The target is a DUF2620 domain-containing protein from the Terrabacteria group.

Target sequence: MIRIVVGGQLAKDEIVAAVQKCGGDQVQVTKKGDMQAAMDIKSGAADFYLGSCQTGGGGSLAMAIALCGYNDCLTVASSGHVMSDAEIADAVRSGKRCFGFVVESVDSVVPVLVRAMLEKNGTEG

Starting nanobody, numbered sequentially along the chain: QVQLVESGGGLVQPGRSLRLSCAASGYISHDDYLAWYRQAPGKQRELVASINYDGTADYADSVKGRFTISRDNGKNTVYLQMNSLKPEDTAVYYCNVVLKDYWGQGTQVTVSS

The two are predicted to dock like this:
Amino acid sequence: MIRIVVGGQLAKDEIVAAVQKCGGDQVQVTKKGDMQAAMDIKSGAADFYLGSCQTGGGGSLAMAIALCGYNDCLTVASSGHVMSDAEIADAVRSGKRCFGFVVESVDSVVPVLVRAMLEKNGTEG
Amino acid sequence: QVQLVESGGGLVQPGRSLRLSCAASGYISHDDYLAWYRQAPGKQRELVASINYDGTADYADSVKGRFTISRDNGKNTVYLQMNSLKPEDTAVYYCNVVLKDYWGQGTQVTVSS
């Protein structure tokens, strides 16, 4: 069971729906305010944070960075650039826990992120 | 460059209320969070409340249910309504944009009988 918390500024319900569609009963997804979402990551109450904002800049991850630290966080899509599926999956495998993206990319990046999270969790190691 | 000016602090008895204001000059991105912090003497500055552009707010557990953050985007101003004040809320209160260093002088709140 992977515990995903949804923060960020925009499209929280859409992110929750996309996570649930991809993860089914293998994920527990909870919508929260950004401060509480970041605190859940910091405390270990949640495994991954997803958030979106209008441009993919600061608002999707600002609270996560402030509370969890820059090294745990990665913007995977912004208004001018979307990471490849391989780059997104690599970030999950390498230990990033908090992911931010532009609201328009929800349907393109959330499935890749959730798939990679499930693959990491399902690896016996 | 953004400048932030806090006001509305004062000396109040426990159980009373105060409303803080923070006037911003300059551009604040729609992606940015506005937040209130506080720093008691001898302690580290801590985040107490945040609000995004569309008005979604969040709070530290120590103030949840008692404090309300709000914003007026037309006036570029953020507010903190502080109800049921306790001596533990005594601090200098600052507003800022999360992850930015636009710190002003703050406004002193003292809760004492």

Nothing here comes from measurement; every structure and every effect on binding is predicted.

The first design changes the nanobody's aspartate 58 to glutamate, in CDR2. Due to this substitution, the predicted interaction is reinforced. The starting nanobody cannot be placed reliably on the target, but Glu58 lies against the target's Gly33 and Met35 and hydrogen-bonds to the backbone of Asp34, Met35 and Gln36. These three residues begin a helix, where exposed backbone NH groups typically welcome a carboxylate, and the extra methylene probably supplies the reach. This design becomes the template for further substitutions.

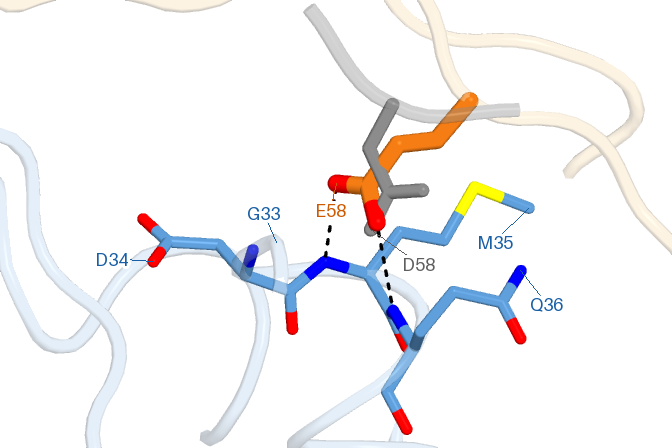
Aspartate 58 (gray) to glutamate (orange), with the target's Gly33, Asp34, Met35 and Gln36 in blue. Here and below, any dashes link polar atoms that lie close in one sampled model; the text counts only contacts that most of the models share.

In CDR3, valine 98 to phenylalanine is a large predicted loss for binding. Val98 rests against Ala62 and Met63 on a target helix, whereas the variant has no dependable binding position. The ring may be too bulky for the space, and valine stays.

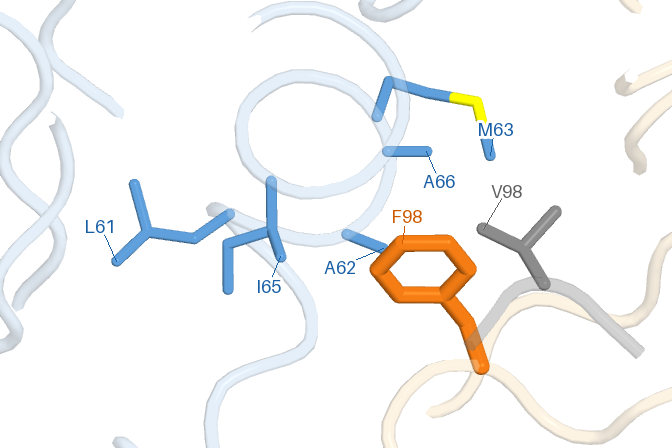
Valine 98 to phenylalanine, beside target residues including Ala62, Met63 and Ala66.

The histidine 30 to arginine variant looks, in prediction, like neither a better nor a worse binder than the template. Neither side chain makes lasting contact with the target from this CDR1 position, so the added length and charge apparently find no partner. The template keeps His30.

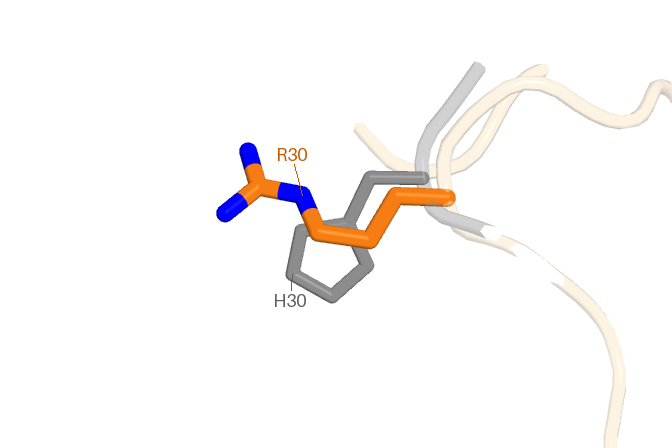
Histidine 30 to arginine, with no target residue near enough to draw.

What glutamate 58 to arginine does to predicted binding is weaken it sharply. Glu58 bonds to the backbone of three consecutive target residues, while arginine yields no convincing complex. A positive hydrogen-bond donor is presumably a poor match for the start of a helix, which favors acceptors. Glu58 is retained.

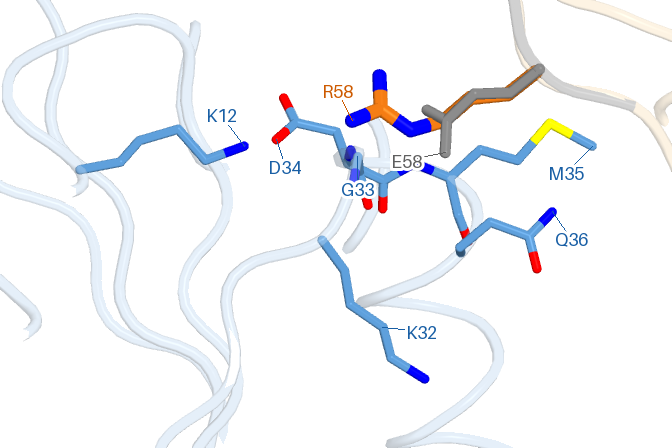
Glutamate 58 to arginine, overlaid on the template's pose, with the target's Lys12 and Lys32 through Gln36.

Due to the substitution of valine 98 to leucine, the modelled interaction is undermined. Valine's contact with the target's Ala62 and Met63 gives way to an uncertain placement of the nanobody. Leucine is also hydrophobic, but it is larger and branches farther from the backbone, which suggests that shape matters here. The template is unchanged.

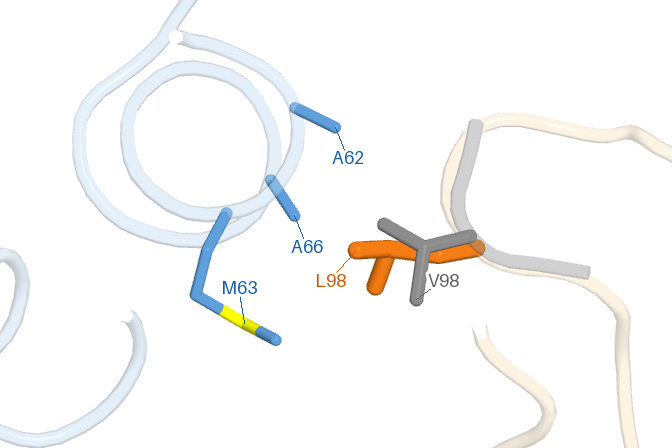
Valine 98 to leucine, with the target's Ala62, Met63 and Ala66.

At the neighboring CDR3 position, leucine 99 to valine is a large loss for computed binding. Leu99 covers a nonpolar patch formed by the target's Ala62, Ile65 and Ala66, and with valine no reliable complex emerges. The shorter side chain probably cannot fit this patch as closely, so leucine remains.

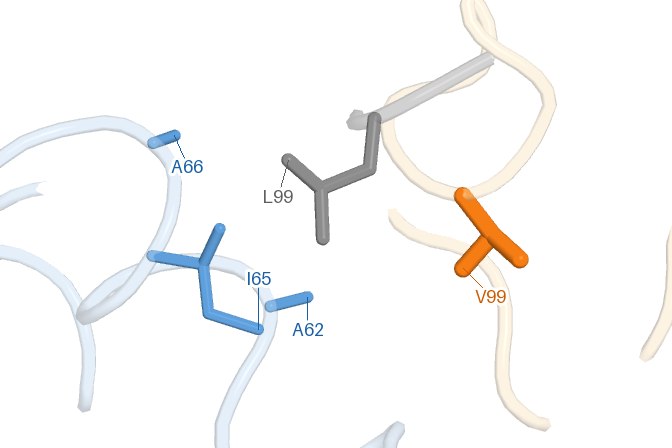
Leucine 99 to valine, overlaid on the template's pose, with the target's Ala62, Ile65 and Ala66.

The tyrosine 33 to phenylalanine variant, altered in CDR1, looks like a better predicted binder than the template. Tyr33 lies against the target's Asp34 and Met63 and hydrogen-bonds to Asp34. Phenylalanine keeps both packing contacts and gives up the bond. The contacts alone do not explain the gain, though the hydroxyl may cost more to remove from water than its bond repays. Phe33 enters the template.

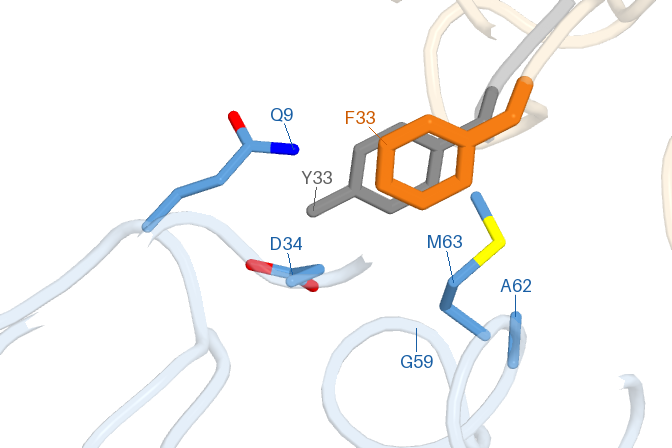
Tyrosine 33 to phenylalanine, among target residues including Asp34, Ala62 and Met63.

What asparagine 52 to glutamine does to modelled binding is strengthen it. From CDR2, Asn52 only grazes Gln9 in a target loop, whereas Gln52 forms a hydrogen bond with it. One more methylene seems to bring the same amide group within range. Gln52 is carried forward.

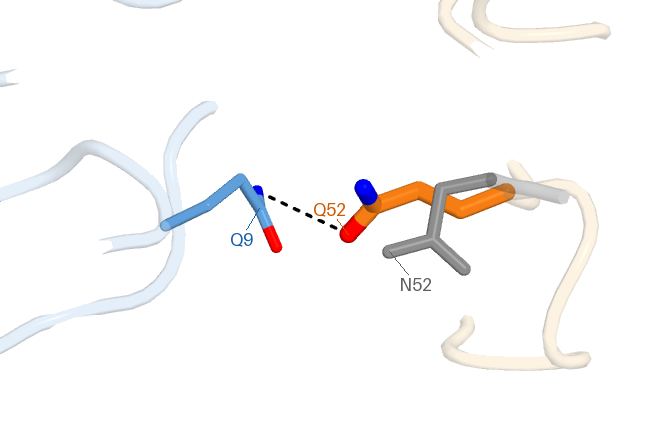
Asparagine 52 to glutamine, with the target's Gln9.

With tyrosine 59 to leucine, in CDR2, the predicted interaction is essentially undisturbed. Both residues hydrogen-bond to the target's Gln36 through their own backbone, which is probably why the side chain makes little difference. The template keeps Tyr59.

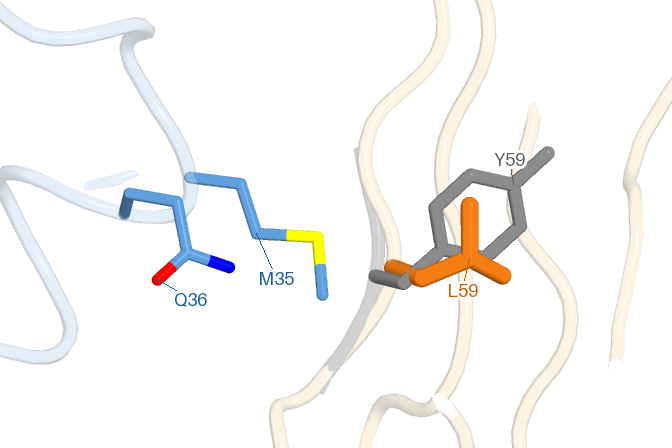
Tyrosine 59 to leucine, with the target's Met35 and Gln36.

The next design combines phenylalanine 33 to asparagine with glutamate 58 to phenylalanine, and the pair is a large predicted loss for binding. In the template, Phe33 touches the target's Asp34, Ala62 and Met63, and Glu58 bonds to the start of the helix at Asp34. The variant cannot be positioned with confidence. One substitution removes a nonpolar ring and the other a hydrogen-bonding carboxylate, so either or both could be responsible. Neither is kept.

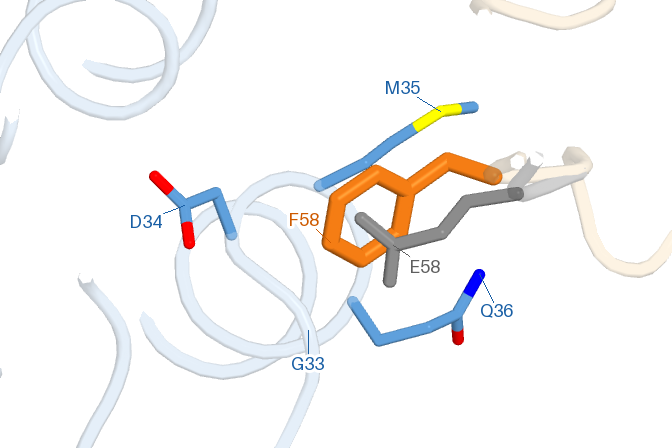
Glutamate 58 to phenylalanine, overlaid on the template's pose, with the target's Gly33 through Gln36.

The tyrosine 59 to aspartate variant is predicted to bind about as well as the template. The backbone bond to the target's Gln36 again persists, and the nanobody's Gln52 picks up packing against the target's Gln9 without evident benefit. Position 59 thus appears to tolerate aromatic, aliphatic and acidic side chains. Tyr59 stays.

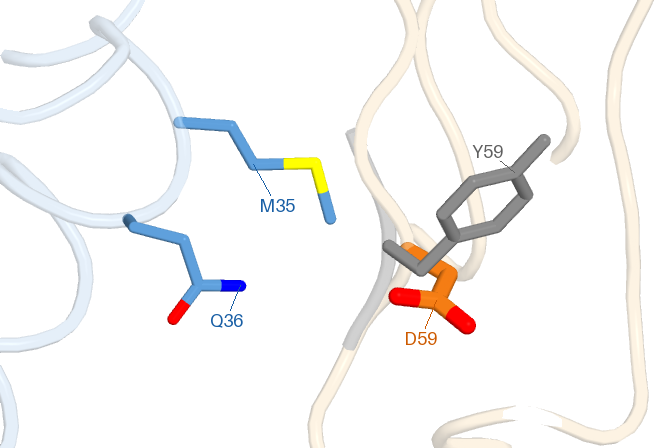
Tyrosine 59 to aspartate, with the target's Met35 and Gln36.

What valine 98 to tryptophan does to computed binding is weaken it greatly. In the current template Val98 contacts the target's Met63, while the variant finds no well-defined position. As with phenylalanine, crowding against the helix is the likely cause, and the substitution is dropped.

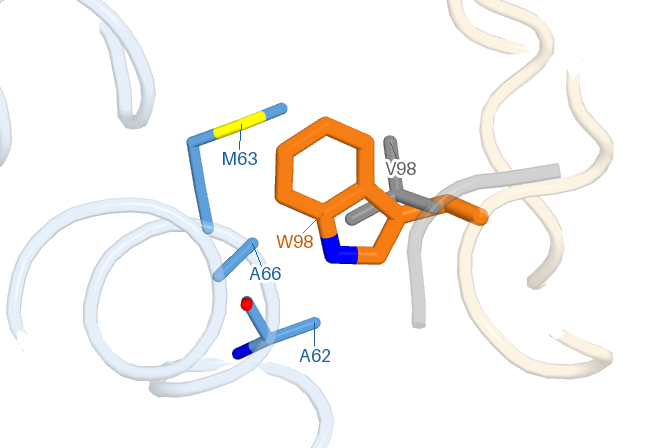
Valine 98 to tryptophan, overlaid on the template's pose, with the target's Ala62, Met63 and Ala66.

Due to the substitution of valine 98 to tyrosine, the predicted interaction is severely undermined. No trustworthy arrangement replaces the one in which valine meets the target's Met63. Three aromatic side chains of differing polarity now behave alike, pointing to ring bulk as the shared difficulty. The template retains valine.

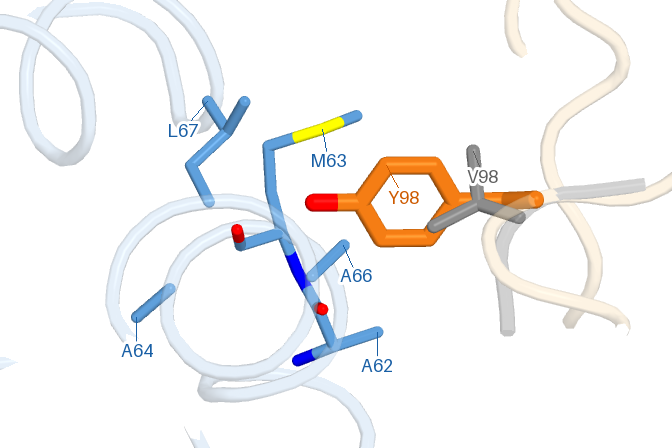
Valine 98 to tyrosine, overlaid on the template's pose, near target residues including Ala62, Met63 and Leu67.

Together, threonine 56 to phenylalanine and valine 98 to isoleucine are a predicted gain for binding. In CDR2, Thr56 has no consistent target contact, but Phe56 lies against the target's Gly33, whose lack of a side chain can let a ring approach the backbone. Ile98 touches both Ala62 and Met63 of the target, where the template's valine touches only Met63. Unlike leucine, isoleucine adds a carbon while keeping valine's branch next to the backbone, which may preserve the fit.

The gain comes despite the loss of the backbone bond from the nanobody's Tyr59 to the target's Gln36. Neither substitution is tested alone, so the credit cannot be divided, and both enter the template.

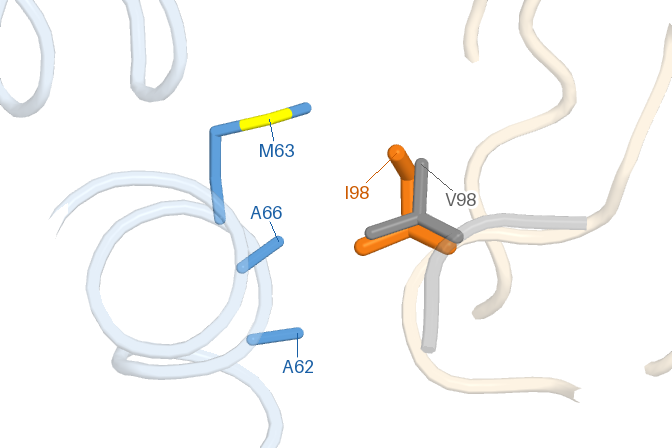
Valine 98 to isoleucine, with the target's Ala62, Met63 and Ala66.

The glutamate 58 to valine variant looks, in prediction, like a far worse binder than the template. Valine's short, nonpolar side chain cannot reproduce glutamate's bonds to the target backbone from Asp34 to Gln36. This probably explains why the complex is no longer well defined, and Glu58 remains.

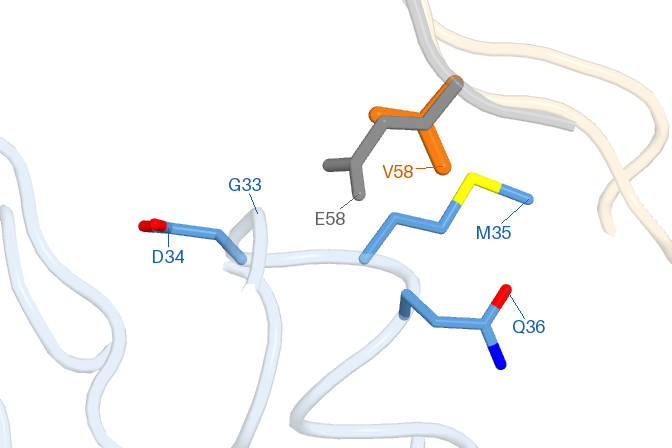
Glutamate 58 to valine, overlaid on the template's pose, with the target's Gly33 through Gln36.

What leucine 99 to phenylalanine does to expected binding is weaken it drastically. Leucine sits against the target's Ala62, Ile65 and Ala66, whereas phenylalanine leaves the nanobody's placement in doubt. Since the smaller valine also fares badly, this patch seems to select for size and shape as well as hydrophobicity. Leu99 is kept.

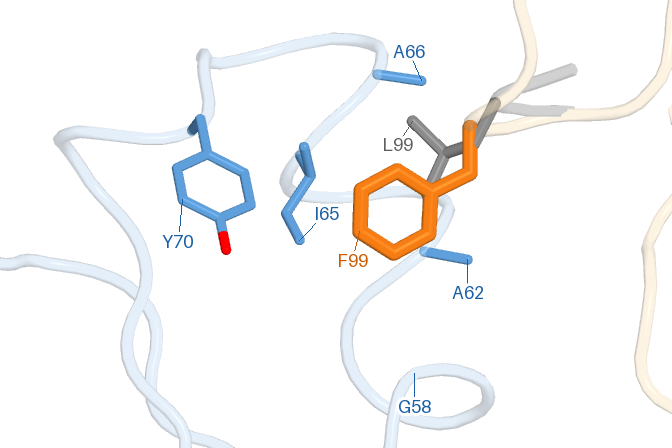
Leucine 99 to phenylalanine, with target residues including Ala62, Ile65, Ala66 and Tyr70.

The best design overall carries tyrosine 33 to phenylalanine, asparagine 52 to glutamine, threonine 56 to phenylalanine, aspartate 58 to glutamate and valine 98 to isoleucine. It is predicted to bind far better than the starting nanobody, although confidence in its modelled interface is only moderate.

Final sequence: QVQLVESGGGLVQPGRSLRLSCAASGYISHDDFLAWYRQAPGKQRELVASIQYDGFAEYADSVKGRFTISRDNGKNTVYLQMNSLKPEDTAVYYCNVILKDYWGQGTQVTVSS

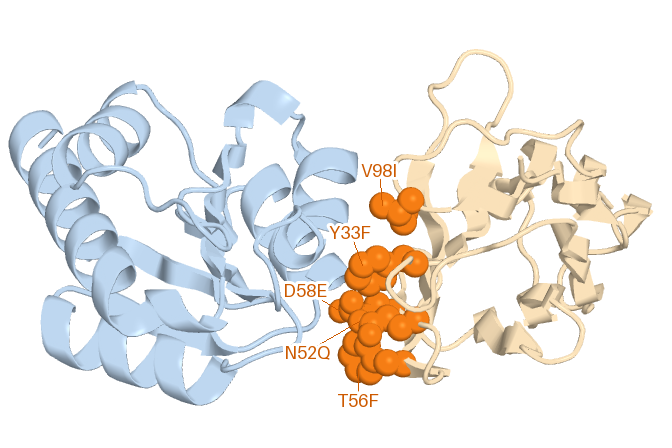
The whole final complex, with the target in pale blue, the nanobody in pale orange and the side chains that differ from the start as orange spheres.

Against this target, the predictions favor a binder that engages two helical sites. At the start of the target helix spanning Asp34, Met35 and Gln36, they favor glutamate at binder position 58, an acceptor long enough to reach the backbone. Two framework residues, neither of them varied, also contact this site: Lys64 hydrogen-bonds to the target's Gln36, and Leu47 lies against its Met35 and Leu67. Along the target helix from Ala62 to Leu67, the preference is for closely fitting nonpolar groups: phenylalanine at binder position 33, a beta-branched valine or isoleucine at 98 and leucine at 99. Glutamine at 52 adds a bond to the target's Gln9, and phenylalanine at 56 covers its Gly33, though the evidence for Phe56 and Ile98 applies only to the pair.

The predictions disfavor aspartate, arginine or valine at binder position 58, leucine and especially aromatic rings at 98, and valine or phenylalanine at 99, as well as asparagine at 33 combined with phenylalanine at 58. The substitutions tried at 30 and 59 make little predicted difference.